# Shaping a minibinder against a cyanobacterial DUF4332 protein

The starting design was a three-helix minibinder of 67 residues, aimed at a DUF4332 domain-containing protein from Cyanobacteriota.

Target sequence: MLVLPSHFSAEQSQLNQAGLNDWPSLAAQSDLALRRLARCGASEQRLIKLRGQARLISELGLEPEQAALLLYAGIASAAGLAEASPQQLLRQLGRLQRSLTGSAVATPDSTQVRAWIAAARRATGRPPN

Starting binder: SEEEERAARNLIAFAEKHGEDLGISAEEDVEEFIRYLIAILRALSKTSSNFERIAEAVEEIIKERAQ

Folding the sequences together gives this model.
């Protein structure tokens, strides 16, 4: 079941009315469908981001928080993730952490980052690096 | 710790600034947004407990402001 944080309440309402109750259903929506849902306070920009999250979850089997982390770090798709080097993604994650908290509170998990990139390369048909 | 308190204050400031830009004005929605950001940050490393302590610091700061 798709349950969004309260700051997405307008988006949640439009998704509910459209019967889009899970991540795969949202991941399947076209740009036109999202534009049509962007009403009554719901934002097309936020819906596009949420669809990106849904696609990362559906295609790579990520948890919602992992997919959100990647989106906030600047990775919008499995194809984009497949093109990243581990070092590049680790830098993006470090930059995100510093922008939110002002410091390097935790060391990003490099094994996890490599696994995410490998999964993206398999999903998009790209050879391992 | 002092680093965790500083991180908590920075996170609150970030959420309030971005909440304003996103039209989030209800205090409960800003607090939920902060918790959402912490949940995202926990995905950086499953072995770190620093974000639990930052979450506790955030709750203490929010409680202080309500008084």
């Amino acid at each position: 079941m798709l349950v969004l944080p309260s700051h997405f309440s307008a988006e949640q309402s439009q998704l509910n009315q459209a019967g889009l109750n899970d991540w795969p259903s949202l991941a399947a929506q076209s740009d036109l469908a999202l534009r049509r849902l962007a009403r009554c306070g719901a934002s097309e920009q936020r819906l596009i981001k949420l669809r990106g999250q849904a696609r990362l979850i559906s295609e790579l089997g990520l948890e919602p928080e992992q997919a959100a982390l990647l989106l906030y770090a600047g990775i919008a798709s499995a194809a984009g993730l497949a093109e990243a080097s581990p070092q590049q993604l680790l830098r993006q994650l470090g930059r995100l952490q510093r922008s939110l908290t002002g410091s390097a509170v935790a060391t990003p998990d490099s094994t996890q980052v490599r696994a995410w990139i490998a999964a993206a390369r398999r999903a998009t048909g790209r050879p391992p690096n | 710790s002092e680093e965790e308190e500083r991180a908590a204050r920075n996170l609150i400031a970030f959420a309030e600034k971005h909440g304003e830009d996103l039209g989030i004005s209800a205090e409960e929605d800003v607090e939920e947004f902060i918790r959402y950001l912490i949940a995202i940050l926990r995905a950086l490393s499953k072995t770190s407990s620093n974000f639990e302590r930052i979450a506790e610091a955030v709750e203490e700061i929010i409680k202080e402001r309500a008084q």

The binder's first helix lay against target Leu100 and Thr101. Its second ran from the target's N-terminal loop, around His7, to a helical surface bearing Ala68, Leu69, Tyr72 and Leu93, while its third met target Val105 and Ala106. All structures and binding effects described here, however plausible, were computed and not measured.

Each variant was made from, and compared with, the best design so far, called the incumbent. Substitutions always refer to the binder.

## 1. Leu22→Met/Ser45→Gly

Leu22, in helix 1, grazed target Arg46, and the loop residue Ser45 lightly touched target Thr107 and Asp109. With both substitutions the modelled interface improved, and the variant became the incumbent.

Met22's backbone hydrogen-bonded to target Arg46, and binder Leu37 and Leu41 gained packing on target Tyr72 and Gln97, although binder Asn50 lost target Val105. Flexible methionine and glycine may have let the helices settle, but their contributions could not be separated.

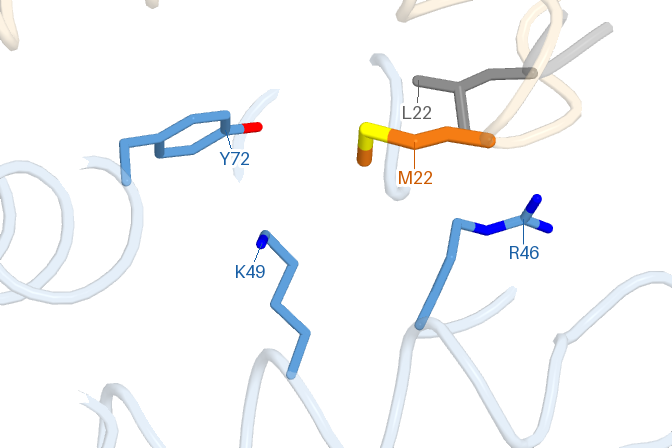
Leu22→Met near target Arg46, Lys49 and Tyr72, with the old side chain gray, the new one orange and target residues blue. Only one of the repeated predictions is pictured each time, with dashes for its possible hydrogen bonds; a bond that most other predictions lack is treated as absent in the text.

## 2. Phe14→His

Phe14, in helix 1, packed on target Leu100. Histidine there was far inferior by the score. It still reached that leucine, but its smaller, more polar ring probably covered the hydrophobic side chain less well.

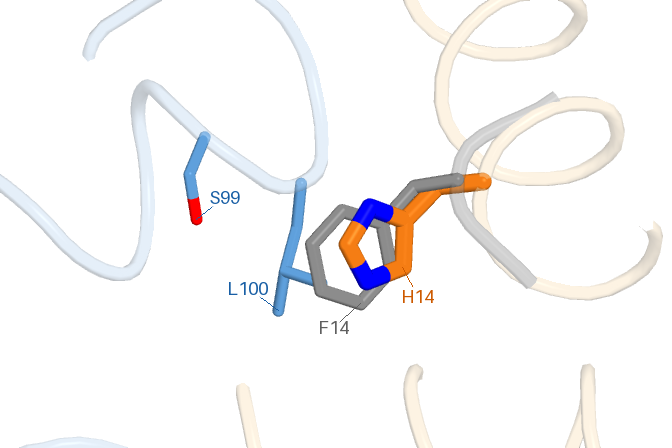
Phe14→His beside target Ser99 and Leu100.

## 3. Glu32→Ser/Phe51→Leu

Glu32, in helix 2, packed on target Pro5 and hydrogen-bonded to target His7; Phe51, in helix 3, rested on target Val105. The variant outperformed the incumbent in silico, and both substitutions were carried forward.

Ser32 hydrogen-bonded to the side chains and backbones of target Ser6 and His7, whereas Leu51 only brushed target Val105. A short hydroxyl group plausibly let the loop draw close, though serine was not tested alone.

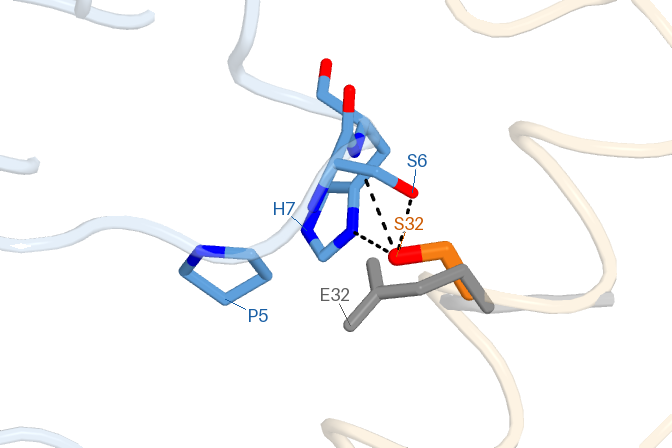
Glu32→Ser with target Pro5, Ser6 and His7.

## 4. Leu11→Phe/Asp29→Ser

Leu11, in helix 1, packed on target Leu100 and shared a backbone hydrogen bond with it. Asp29, in helix 2, leaned on target His7. The pair was expected to hurt badly.

Both replacements kept those contacts, but binder Asn10's hydrogen bond moved from the backbone of target Thr101 to that of Leu100, which lost its packing with binder Leu37. The bulkier Phe11 may have crowded this junction, though Ser29 could also have contributed.

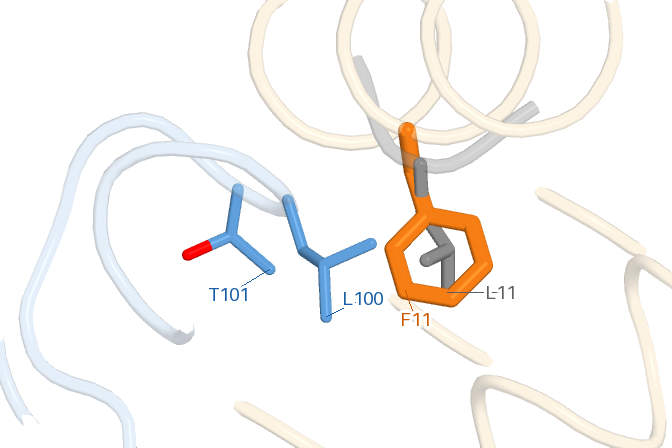
Leu11→Phe against target Leu100 and Thr101.

## 5. Asp21→His/Tyr36→Asn

Asp21, in helix 1, scarcely reached target Gln45. Tyr36, in helix 2, packed on target Pro5, His7 and Phe8 and hydrogen-bonded to target Gln53. This variant underperformed severely in silico and could not be placed reliably. Losing the broad tyrosine ring was the likelier cause, since small, polar asparagine offers little packing surface.

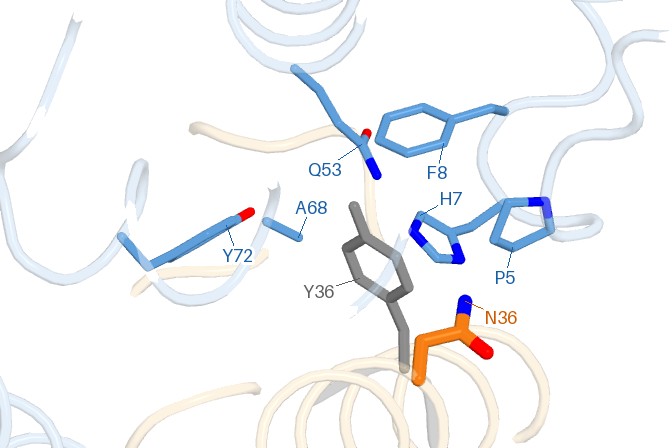
Tyr36→Asn laid onto the earlier design's pose, near target Pro5, His7, Phe8 and Gln53.

## 6. Asn10→His/Phe33→Ala

Asn10, in helix 1, packed on target Thr101 and hydrogen-bonded to its backbone. Phe33, in helix 2, packed on target His7 and bonded to it through the binder's backbone. The variant was about level by the score, so the incumbent stayed.

His10 bonded to the backbone of target Ser99 instead, and Ala33 kept both contacts with target His7, suggesting that the phenyl ring was dispensable.

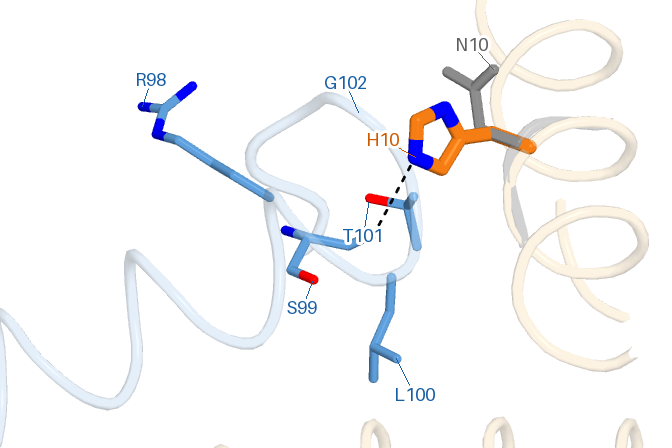
Asn10→His beside the target stretch from Arg98 to Gly102.

## 7. Phe14→His/Ala39→Pro

Phe14 now packed on target Ser99 and Leu100, while Ala39, in helix 2, just touched target Glu65. The modelled interface deteriorated sharply.

His14 gained a hydrogen bond to target Tyr72, but binder Ile40 lost its packing there. Histidine had already fared poorly alone, and proline, lacking a backbone NH, probably strained the helix too.

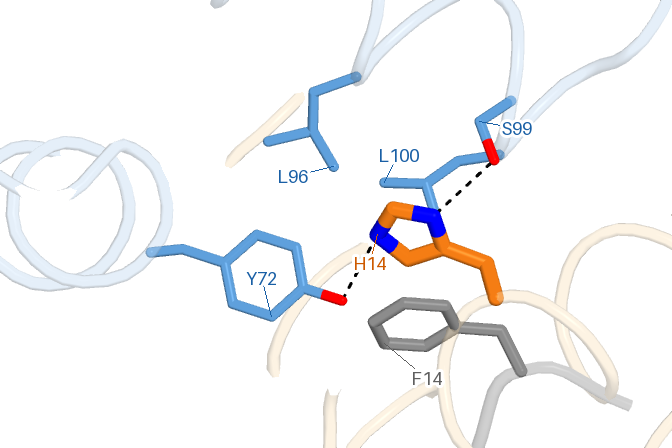
Phe14→His among target Tyr72, Leu96, Ser99 and Leu100.

## 8. Asp21→Gln/Ile40→Trp

Asp21 had only its marginal contact with target Gln45, whereas Ile40, in helix 2, nestled against target Ala68, Leu69 and Tyr72. The result was markedly inferior by the score.

Gln21 remained peripheral and Trp40 met the same partners as isoleucine, but binder Leu11 and Ala43 lost packing on target Leu100 and Leu69, respectively. The large indole may have propped the surfaces apart.

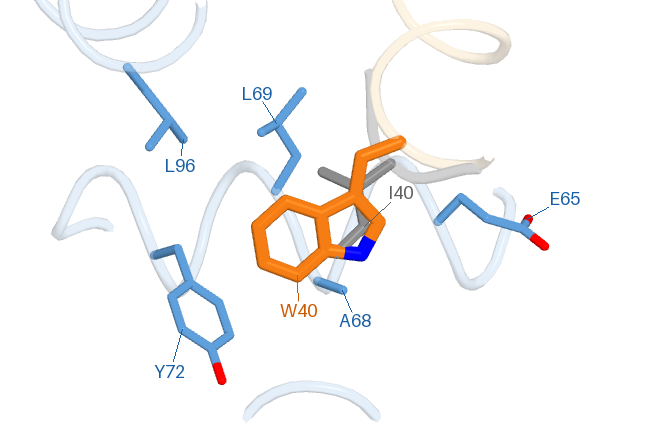
Ile40→Trp with target Ala68, Leu69, Tyr72 and their neighbors.

## 9. Ile24→Gln/Ile40→Arg

Ile24, in the loop after helix 1, packed on target His7 and Arg46, and Ile40 covered the target's Ala68, Leu69 and Tyr72 patch. These substitutions were expected to hurt greatly, and no trustworthy binding pose emerged. Both traded hydrophobic side chains for polar ones, and burying arginine's charge would probably be especially costly.

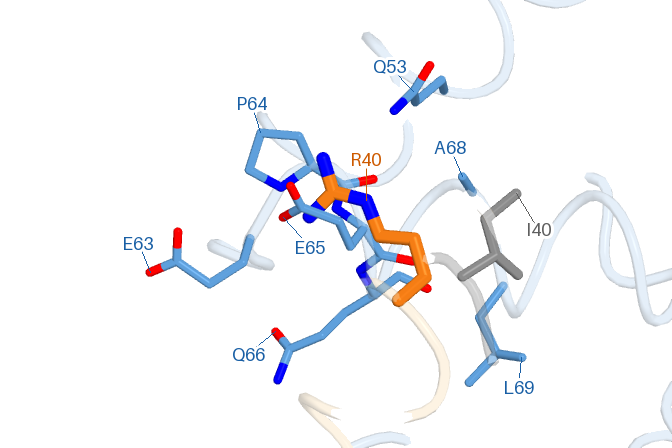
Ile40→Arg laid onto the earlier design's pose, near target Glu65, Ala68 and Leu69.

## 10. Phe33→Leu

Phe33 still held target His7 through packing and a backbone hydrogen bond. Leucine proved superior by the score, giving a new incumbent.

Leu33 preserved both contacts. Meanwhile, binder His18 gained packing and a hydrogen bond with target Tyr72, and binder Leu37 regained packing on it. A slimmer side chain may have made room around that tyrosine while retaining more hydrophobic surface than alanine.

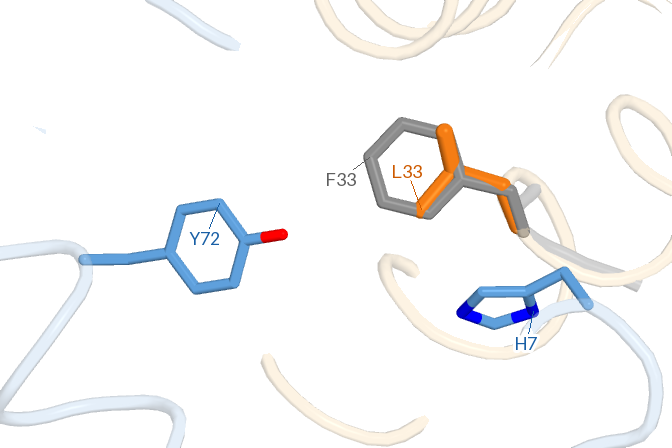
Phe33→Leu with target His7 and Tyr72.

## 11. Ser32→Leu/Leu44→Ile

Ser32 hydrogen-bonded to target Ser6 and His7. Leu44, in helix 2, packed on target Leu69, Leu93, Gln97 and Ala106 and shared a backbone hydrogen bond with target Asp109. In silico, the variant underperformed by a wide margin.

Leu32 lost serine's hydrogen bonds, and Ile44 lost target Leu93, Ala106 and the backbone bond while picking up target Pro108. Either the missing hydroxyl or isoleucine's branch close to the backbone could have been responsible.

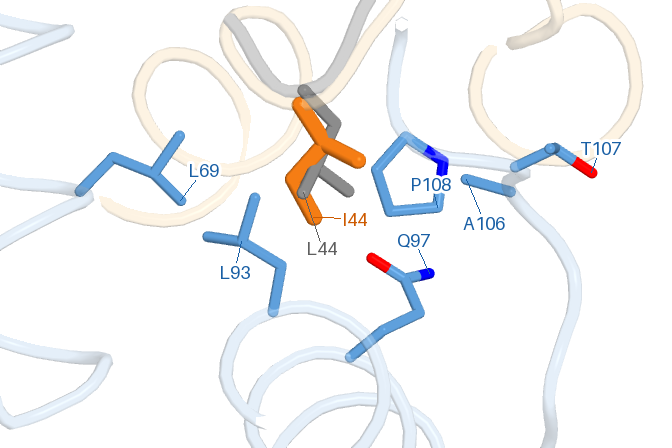
Leu44→Ile among target Leu69, Leu93, Gln97 and Pro108.

## 12. Leu33→Val/Asn50→Ala

Leu33 lay against target His7, while Asn50, in helix 3, had no lasting target contact. The modelled interface was essentially unchanged in quality, and neither substitution was kept. Val33 retained leucine's contacts and Ala50 skimmed target Val105, suggesting that a compact aliphatic residue sufficed at position 33.

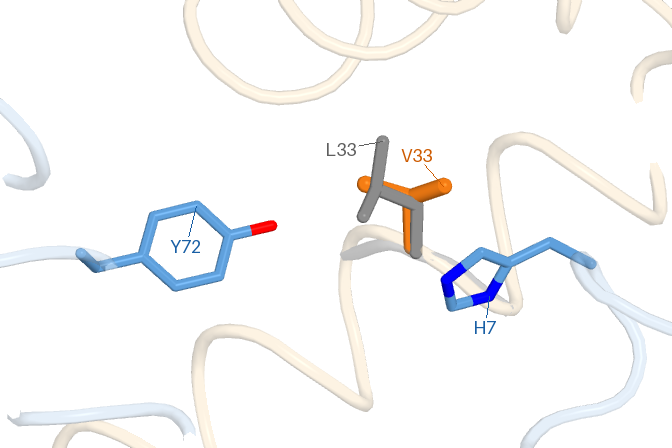
Leu33→Val with target His7 and Tyr72.

## 13. Phe14→Tyr

Phe14 packed on target Ser99 and Leu100. Tyrosine was expected neither to help nor to hurt, and the incumbent stood. Tyr14 kept both contacts, presumably because, unlike histidine, it preserved the six-membered ring.

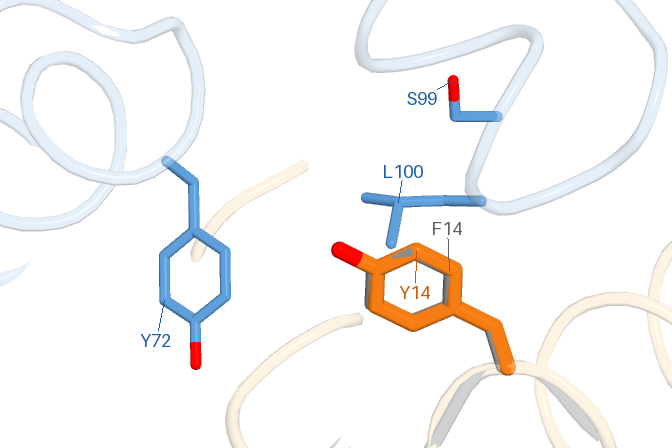
Phe14→Tyr near target Tyr72, Ser99 and Leu100.

## 14. Tyr36→Leu/Leu41→Trp

Tyr36 packed on target Pro5 and His7 and hydrogen-bonded to target Gln53. Leu41, also in helix 2, rested on target Gln97 and Leu100. The variant was far inferior by the score, and its placement was uncertain. Tryptophan may have overfilled the space beside target Leu100, although tyrosine's ring and hydroxyl were lost at the same time.

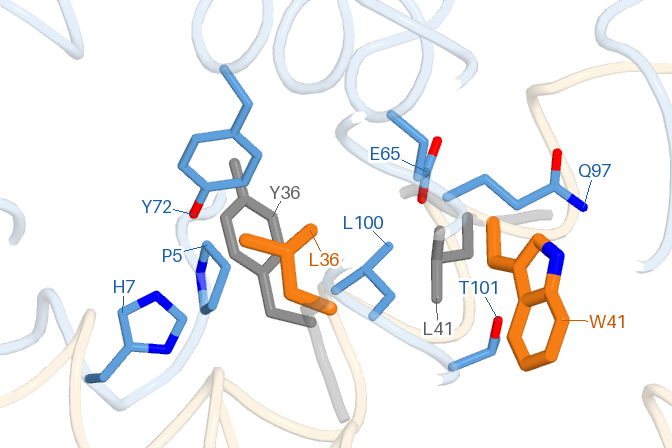
Tyr36→Leu/Leu41→Trp with target Pro5, His7, Gln97 and Leu100.

## 15. Tyr36→Arg/Leu44→Phe

Tyr36 linked the target's N-terminal loop to its Gln53, and Leu44 sat among target Leu69, Leu93, Gln97 and Ala106. Replacing both made the modelled interface deteriorate greatly.

Arg36 exchanged the Gln53 bond for a salt bridge with target Glu65, and Phe44 kept most of leucine's partners. The contacts did not explain so large a decline.

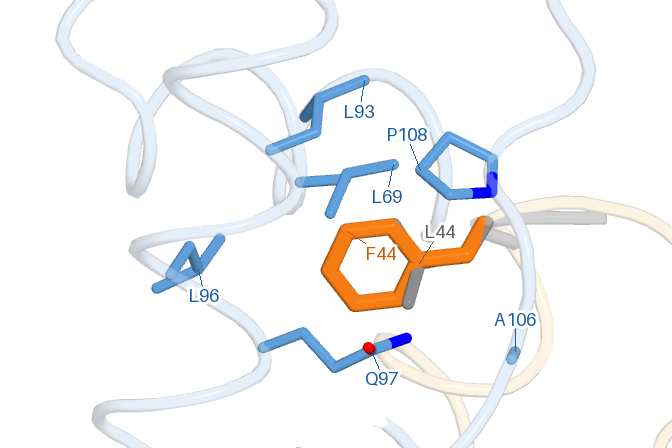
Leu44→Phe among target Leu69, Leu93, Gln97 and Pro108.

## 16. Asn10→Leu/Tyr36→Leu

Asn10 hydrogen-bonded to target Thr101's backbone, and Tyr36 contacted target Pro5, His7 and Gln53. The variant roughly matched the incumbent in silico and was not adopted.

Leu10 and Leu36 kept only packing, on target Thr101 and His7 respectively, while binder Lys46 and Ser48 formed backbone bonds with target Thr107 and Val105. Leucine's acceptability at position 36 here pointed toward Trp41 as the main trouble in variant 14.

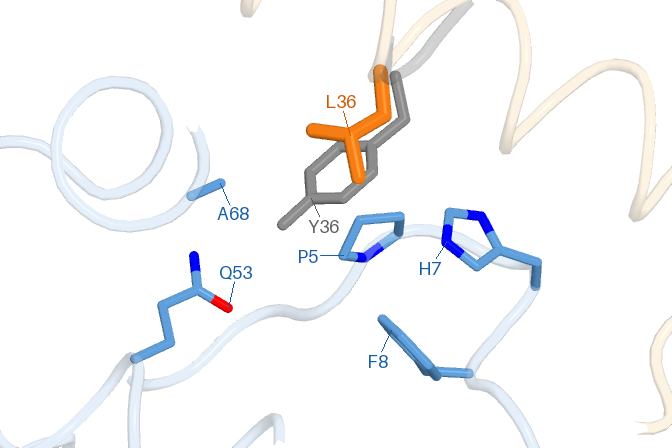
Tyr36→Leu near target Pro5, His7, Phe8 and Gln53.

## 17. His18→Phe/Ile40→Asn

His18, in helix 1, packed on and hydrogen-bonded to target Tyr72, which Ile40 also touched along with target Ala68 and Leu69. This combination was expected to hurt.

The binder shifted, and its Leu11 lost the backbone bond to target Leu100. Phe18 packed on target Leu71 and Tyr72, while Asn40 bonded to that tyrosine but left target Leu69. Exchanging the polar and hydrophobic roles apparently suited this surface less well.

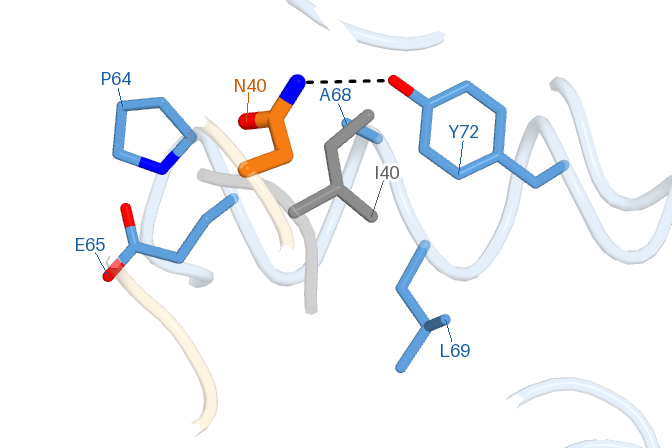
Ile40→Asn near target Glu65, Ala68, Leu69 and Tyr72.

## 18. Leu11→Arg

Leu11 held target Leu100 through packing and a backbone hydrogen bond. With arginine alone substituted, the design underperformed drastically in silico and had no dependable pose. A long, charged side chain probably could not be accommodated at this close hydrophobic contact.

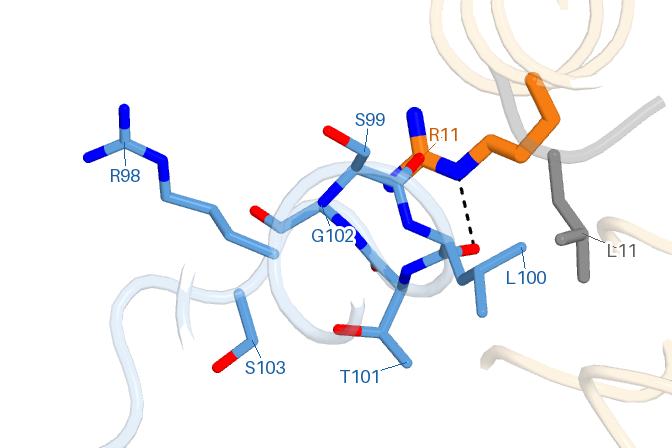
Leu11→Arg beside the target stretch from Arg98 to Ser103.

## What the predictions favor

Variant 10 was the best overall, carrying Leu22→Met/Glu32→Ser/Phe33→Leu/Ser45→Gly/Phe51→Leu. It was far superior to the start by the score, with a confidently predicted interface.

Final binder: SEEEERAARNLIAFAEKHGEDMGISAEEDVESLIRYLIAILRALGKTSSNLERIAEAVEEIIKERAQ

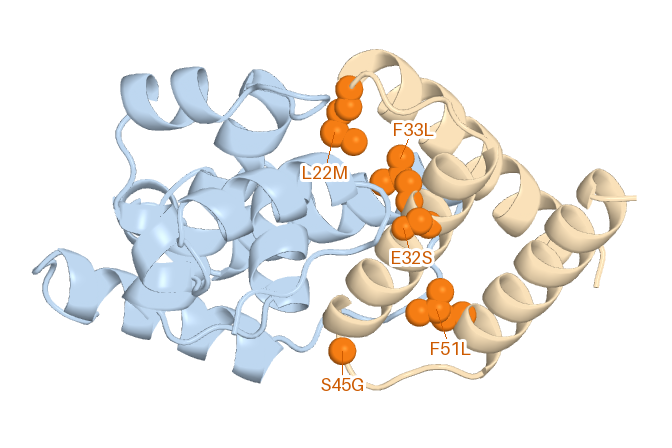
The final complex, with the target pale blue, the binder pale orange and side chains that differ from the start as orange spheres.

The predictions favored hydrophobic cover for target Leu100, with leucine at binder position 11 and phenylalanine or tyrosine at 14. They also favored keeping binder Ile40, Leu41 and Leu44 against the surface around target Leu69, Tyr72 and Gln97, though those positions were only varied in pairs.

At the target's Ser6 and His7, the preferred binder offered a small hydrogen-bonding serine at 32 and leucine or valine at 33. Binder Tyr36 and His18 supplied packing and hydrogen bonds, although leucine could replace the former in one pairing. Binder positions 10 and 50 appeared tolerant.

The clearest things to avoid were arginine at binder position 11 and histidine at 14. Paired substitutions also argued against bulky or polar residues at 40, tryptophan at 41 and proline within helix 2. In these models, a new hydrogen bond or salt bridge did not make up for disturbing well-fitted hydrophobic side chains.